# Mutating a nanobody against an Exiguobacterium dehydratase

The surface this nanobody covers on its target, 4a-hydroxytetrahydrobiopterin dehydratase from Exiguobacterium, combines nonpolar helix faces and the chain's C-terminus with a strand, loops and several charged side chains. All structures and binding outcomes here are computed predictions, not laboratory measurements.

Target sequence: MARLNEYEVEERLERLQDWSVVDDEIVRTYTLASFPAALDFVQEVGSVAENLNHHPRIVIDYKNVTLAATTHDENGLTEKDFQLAEACDAI

Starting nanobody: QLQLVESGGGLVQAGGSMRLSCAASGTISINAMGWHRQAPGKQRELVAKISKYVIEYDDSVKGRFTISRDNTKNTVYLQMNSLKVEDTAVYYCAAYSLENTLETYWGQGTQVTVSS

Backbone model:
């Protein structure tokens, strides 16, 4: 899995909504209807991450869940990060 | 397998309204449904998507279009209000499944034409 250059990252971002690049991560914050809904959403994120064998950083702040994805082995973004983002947006 | 059938397209005057519907049938579990559109000479782009937790809209349609879903019938709707000539496109229904990795299924498309 090869690290993406700036042009390739911009192309993948066009396929996403509400994700942005921060340093070497792609990041999105989801606002759920309630704290229990936020926890349920995170459990689904866990299932997606296990299925893809690629795991985001997850922050739960009450009703808000922030996902940040990067590929540590490549010190940057790869196709796996965008596959994870697209899958999480379909939960 | 999964089949998607769109309906509701046609010709409408600018400022008017139109409702699209899309029914999914098949054995595949569906996580999200949505609408994309493709204007002549342009790439297919997301219009709206609805999942269990999230509803998304392209900025150009926010406040004018509303997506909704009847999960008991695997049917998604797009209510389009305050239509503009720029909304003219073929509208494609999409269904998203996470049974393995993300898979996207497409309908055949329905033409929406907005006249001035």
């Amino acid at each position: 899995m090869a690290r993406l250059n700036e042009y390739e990252v911009e192309e993948r971002l066009e396929r996403l909504q509400d994700w942005s690049v921060v340093d070497d991560e792609i990041v999105r914050t989801y606002t759920l209807a309630s704290f229990p809904a936020a926890l349920d959403f995170v459990q689904e994120v866990g299932s997606v991450a296990e299925n893809l064998n690629h795991h985001p950083r997850i922050v739960i702040d009450y009703k808000n869940v922030t996902l940040a994805a990067t590929t540590h082995d490549e010190n940057g973004l790869t196709e796996k990060d965008f596959q994870l983002a697209e899958a999480c947006d379909a939960i | 397998q999964l089949q998607l059938v769109e309906s509701g397209g046609g010709l409408v005057q600018a400022g008017g309204s139109m409702r699209l519907s899309c029914a999914a049938s098949g054995t595949i579990s569906i996580n999200a449904m949505g609408w994309h559109r493709q204007a002549p000479g342009k790439q297919r782009e997301l219009v709206a998507k609805i999942s269990k937790y999230v509803i998304e809209y392209d900025d150009s349609v926010k406040g004018r279009f509303t997506i909704s879903r009847d999960n008991t019938k695997n049917t998604v709707y797009l209510q389009m209000n305050s239509l503009k000539v720029e909304d003219t496109a073929v509208y494609y229904c999409a269904a998203y499944s996470l049974e393995n990795t993300l898979e996207t299924y497409w309908g055949q498309g329905t033409q929406v034409t907005v006249s001035s």

Numbering is sequential along each chain, not by an antibody scheme. Initially, the binder's CDR2 reaches target Arg28, Tyr30, Phe41 and the terminal Ile91, among others, while CDR3 covers target Leu52 and the helix around Ala87.

## Trial 1: Isoleucine in place of Val54, serine in place of Glu103

Problem: Should these mutations go into affinity maturation?

Solution: Yes; they are predicted to boost binding, and this becomes the running best. Binder residue 54 rests against target Tyr30 before and after, while residue 103 makes no lasting contact. This trial cannot separate their effects.

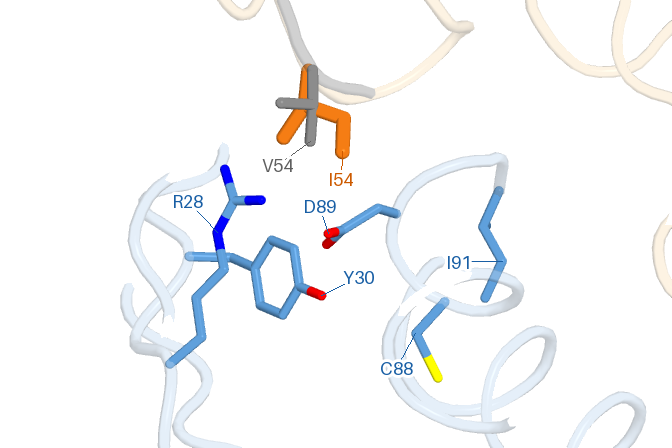
Isoleucine (orange) in place of Val54 (gray), with target residues including Arg28 and Tyr30 in blue. Dashes in these pictures mark polar contacts in a single prediction; the text counts only contacts that most of the models share.

## Trial 2: Threonine in place of Ser51

Problem: What does this mean for target engagement?

Solution: Stronger engagement is predicted, and the mutation is kept. Threonine preserves serine's hydrogen bond to the target's Ile91 backbone and adds packing against Ala90, probably through its extra methyl group.

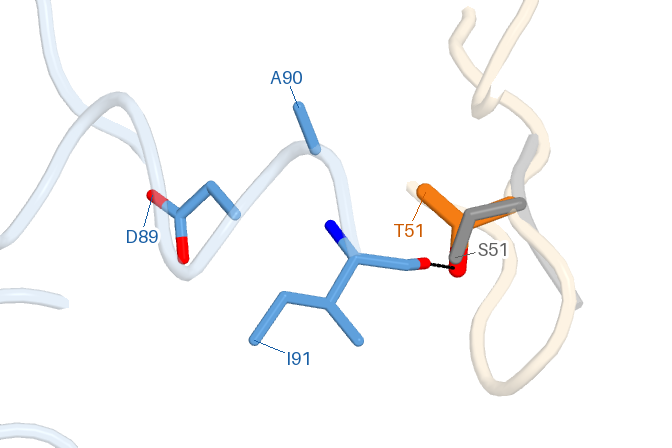
Threonine in place of Ser51, with target Asp89, Ala90 and Ile91.

## Trial 3: Valine in place of Ala32, histidine in place of Lys49

Problem: Would this variant bind better or worse than the running best?

Solution: Far worse, by prediction. Binder Ala32 sits against target Ala90 and binder Lys49 grazes target Asp89, but the variant cannot be placed reliably. Valine may crowd a snug spot, though either mutation could be responsible.

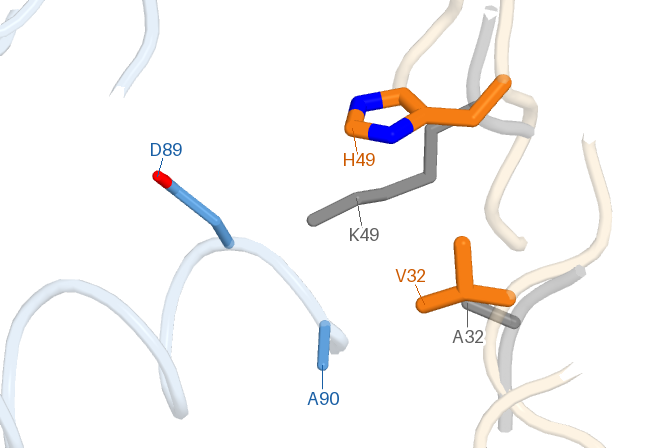
Valine in place of Ala32 and histidine in place of Lys49, with target Asp89 and Ala90.

## Trial 4: Arginine in place of Tyr53, leucine in place of Glu56

Problem: Is this variant predicted to be the better binder?

Solution: No, it is predicted to be much worse. Binder Tyr53 contacts target Leu32, Asp40, Phe41, Glu44 and Ile91, hydrogen bonding to Glu44; arginine retains only Ile91. Leucine meets target Asp89 but gives up Gln17 and the salt bridge to Arg28. New contacts elsewhere, with target Ile91 and Gln17, apparently cannot compensate.

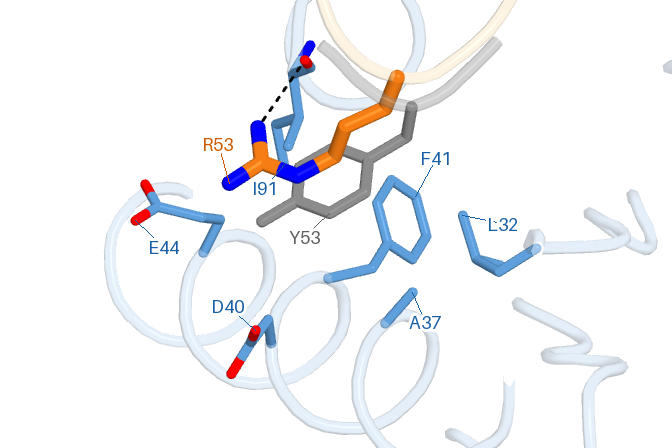
Arginine in place of Tyr53, with target residues including Leu32, Phe41 and Ile91.

## Trial 5: Glycine in place of Thr101

Problem: Does this mutation belong in affinity maturation?

Solution: It is optional; predicted binding seems unaffected, and threonine stays. Glycine loses most of the packing against target Leu52, suggesting that this contact contributes little.

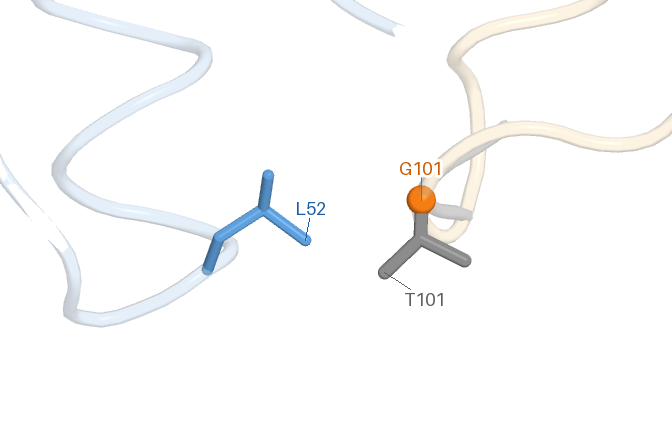
Glycine in place of Thr101, with target Leu52.

## Trial 6: Methionine in place of Asn31, arginine in place of Lys49

Problem: How is engagement likely to respond?

Solution: Much weaker engagement is expected. Methionine presses against target Ile91, which asparagine only brushes, and arginine, like lysine, hardly reaches target Asp89. Binder Tyr96 also gains contact with target Ala90. These contacts do not explain the loss.

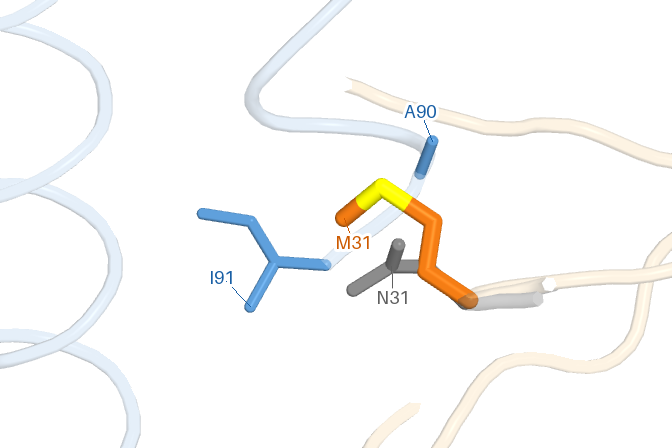
Methionine in place of Asn31, with target Ala90 and Ile91.

## Trial 7: Asparagine in place of Thr51

Problem: Would asparagine bind better or worse here?

Solution: Modelled binding is far worse. The side chain's hydrogen bond moves from the target's Ile91 backbone to that of Asp89, and its packing shifts from Ala90 to Ile91. Although binder Lys52 gains a backbone hydrogen bond to target Ile91, the site seems to prefer threonine's geometry.

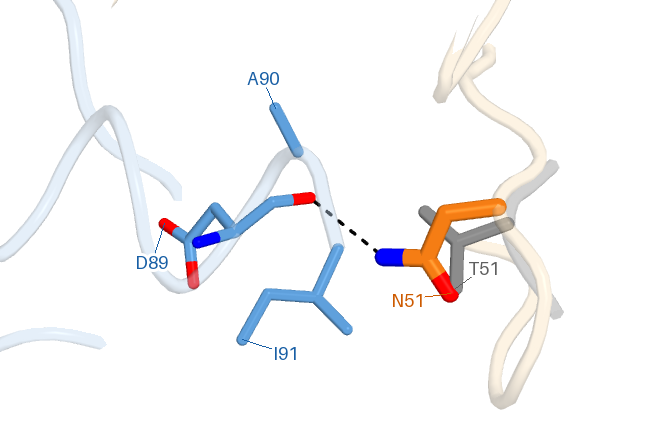
Asparagine in place of Thr51, with target Asp89, Ala90 and Ile91.

## Trial 8: Threonine in place of Ile28

Problem: Is this predicted to beat the running best?

Solution: No, it is predicted to be comparable, and isoleucine stays. Neither side chain touches the target consistently, which probably explains the tolerance. A new hydrogen bond from the binder's Asn100 backbone to target Asn51 brings no evident benefit.

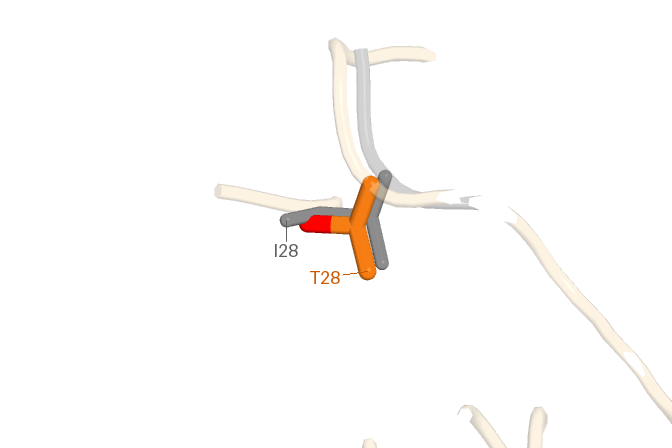
Threonine in place of Ile28, with no target residue near enough to draw.

## Trial 9: Asparagine in place of Leu98

Problem: Should affinity maturation include this mutation?

Solution: No; it severely undermines predicted binding. Binder Leu98 covers target Ala87, Ala90 and Ile91, whereas the variant has no dependable binding arrangement. This nonpolar patch probably offers an amide little in return for shedding water.

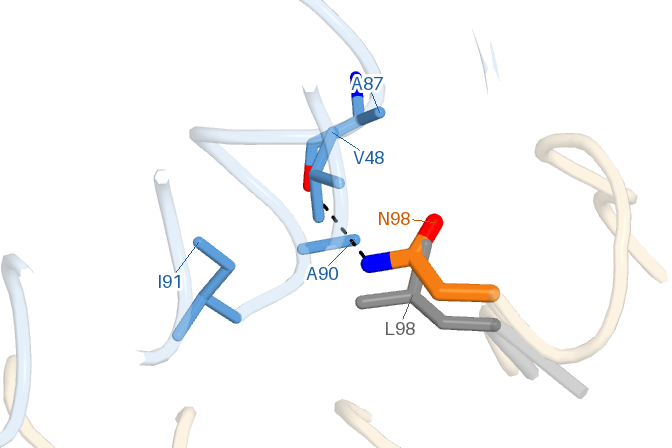
Asparagine in place of Leu98, with target Val48, Ala87, Ala90 and Ile91.

## Trial 10: Tryptophan in place of Tyr53

Problem: What consequence would you expect for engagement?

Solution: Predicted engagement weakens. Tryptophan keeps most of tyrosine's partners and adds target Ala37, but loses both packing and hydrogen bonding with Glu44. The larger ring may fit this surface less well.

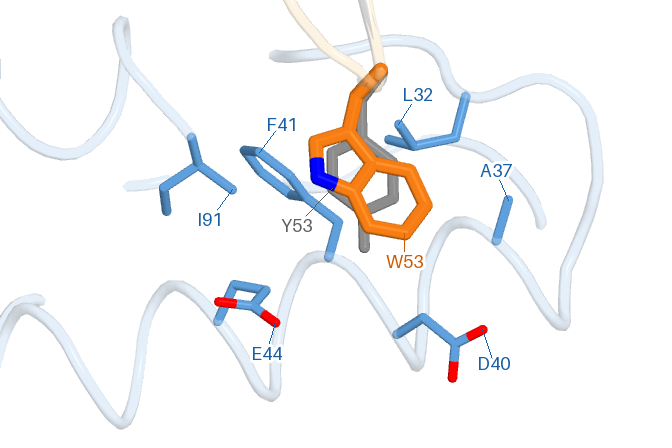
Tryptophan in place of Tyr53, with target residues including Ala37, Phe41 and Glu44.

## Trial 11: Phenylalanine in place of Asn31

Problem: Would this bind better or worse than the running best?

Solution: Far worse, as computed. Asparagine lightly touches target Ala90 and Ile91; with phenylalanine, no trustworthy complex emerges. Together with the methionine variant, this suggests that bulk is unwelcome at binder position 31.

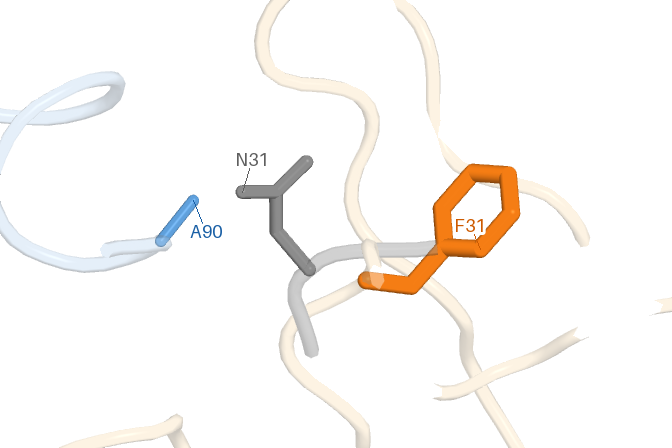
Phenylalanine in place of Asn31, with target Ala90.

## Trial 12: Aspartate in place of Glu56

Problem: Is the aspartate variant predicted to bind better?

Solution: Yes, it is predicted better and becomes the running best. Both acids contact target Gln17 and form a salt bridge with Arg28, despite nearby Asp89; aspartate also approaches target Asp18. Binder Thr51 gains packing against target Ile91, so the shorter acid may let CDR2 settle closer.

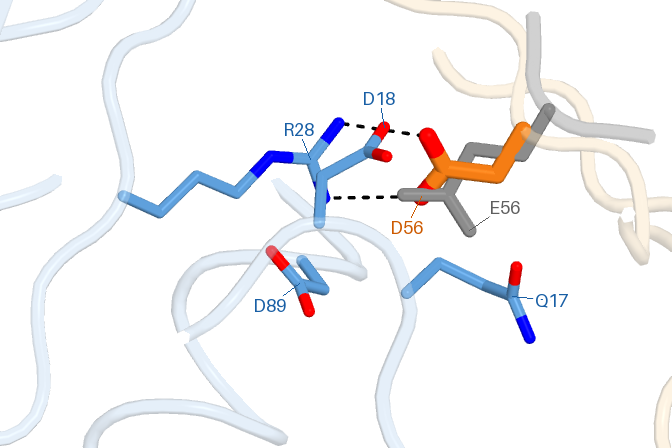
Aspartate in place of Glu56, with target Gln17, Asp18, Arg28 and Asp89.

## Trial 13: Arginine in place of Tyr53

Problem: Should this mutation, taken alone, enter affinity maturation?

Solution: No; predicted binding falls sharply. Arginine touches target Ile91 and hydrogen bonds to its backbone, but abandons Leu32, Asp40, Phe41 and Glu44. Despite its acids, this patch appears to favor an aromatic ring over a positive charge.

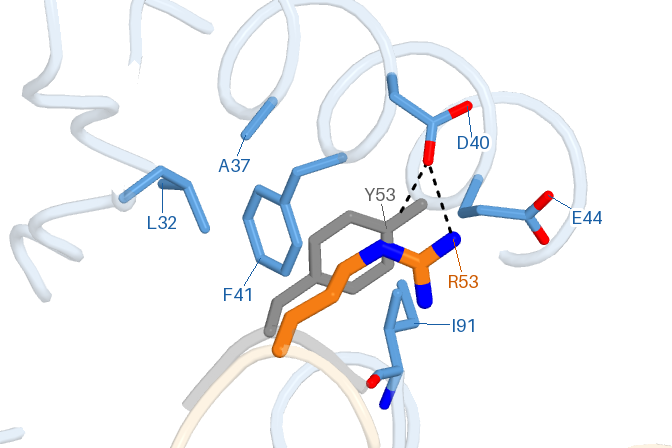
Arginine in place of Tyr53, with target residues including Asp40, Glu44 and Ile91.

## Trial 14: Proline in place of Tyr57

Problem: What is likely to happen to engagement?

Solution: It is predicted to weaken greatly. Tyrosine only skims target Gln17, while proline's backbone hydrogen bonds to it, so contacts do not account for the drop. Proline, rigid and lacking a backbone NH, may distort the binder locally.

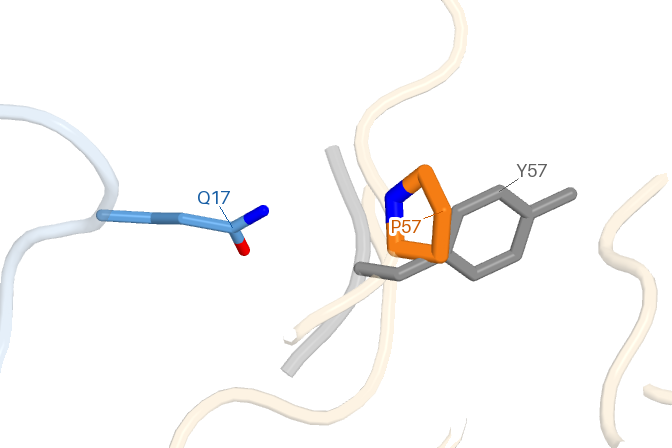
Proline in place of Tyr57, with target Gln17.

## Trial 15: Aspartate in place of Tyr57

Problem: Would aspartate bind better or worse here?

Solution: Neither; modelled binding is about the same, and tyrosine stays. Contact with target Gln17 remains marginal, while binder Lys49 gains a hydrogen bond to the target's Asp89 backbone. The ring seems dispensable, supporting a backbone explanation for proline's effect.

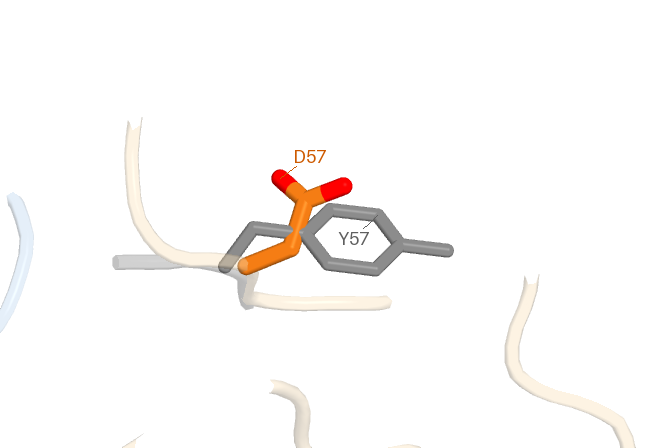
Aspartate in place of Tyr57, with no target residue close enough to show.

## Trial 16: Valine in place of Ile54

Problem: Is this reversion predicted to be the better binder?

Solution: No, it is predicted comparable, and isoleucine stays. Packing against target Tyr30 gives way to glancing contacts with Arg28, Tyr30, Thr31 and Leu32, while binder Tyr53 regains its hydrogen bond to target Glu44. Isoleucine's extra carbon seems to matter little in this background.

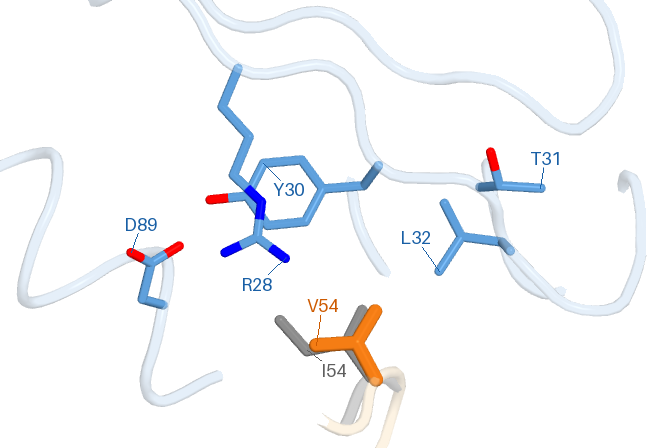
Valine in place of Ile54, with target residues including Arg28, Tyr30 and Leu32.

## Trial 17: Serine in place of Thr51, valine in place of Ile54

Problem: Should this pair go into affinity maturation?

Solution: No; it is expected to undermine binding. Valine still lies against target Tyr30. Serine keeps the hydrogen bond to target Ile91 but loses packing against Ala90 and Ile91. Since valine alone changes little, threonine's missing methyl is the likely cause.

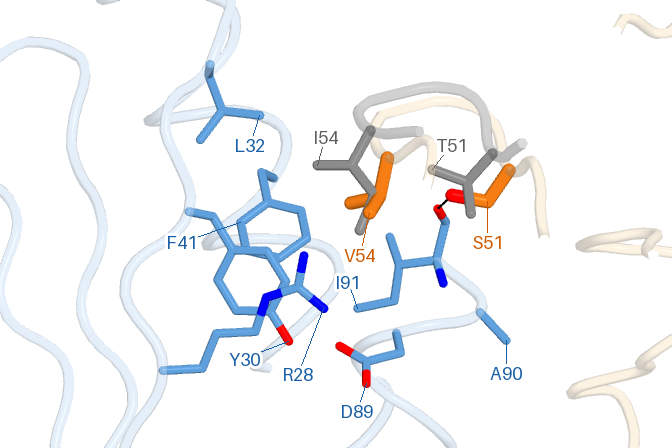
Serine in place of Thr51 and valine in place of Ile54, with target residues including Tyr30, Ala90 and Ile91.

## The resulting nanobody

The overall best design comes from trial 12 and is predicted to bind far better than the start, with a confidently modelled interface. It carries Thr51, Ile54, Asp56 and Ser103.

Final sequence: QLQLVESGGGLVQAGGSMRLSCAASGTISINAMGWHRQAPGKQRELVAKITKYIIDYDDSVKGRFTISRDNTKNTVYLQMNSLKVEDTAVYYCAAYSLENTLSTYWGQGTQVTVSS

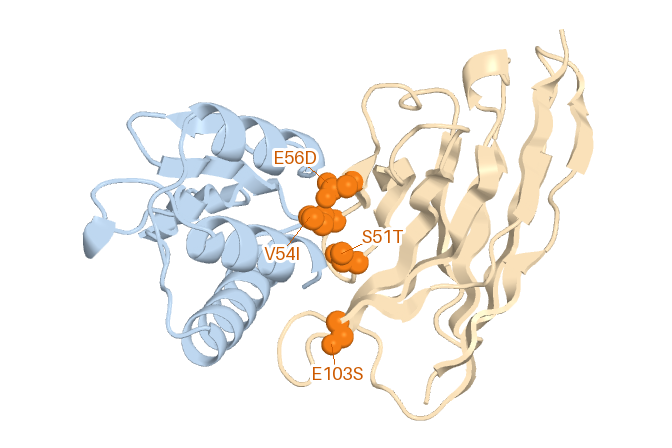
The final complex, with the target pale blue, the binder pale orange and the mutated side chains as orange spheres.

## What this target wants

The predictions favor close packing around the target's Ala90 and Ile91. Binder position 98 suits nonpolar leucine, and position 51 suits threonine, which supplies both a hydroxyl and a methyl. Tyrosine is preferred at binder position 53, spanning the patch around target Phe41, as is a short acid at 56, facing target Arg28. Isoleucine or valine serves at 54, and binder positions 28, 57 and 101 tolerate some change.

The predictions disfavor asparagine at binder positions 51 and 98, arginine or tryptophan at 53, bulk at 31 and proline at 57. Keeping Ala32 and Lys49 is prudent, although neither is tested alone.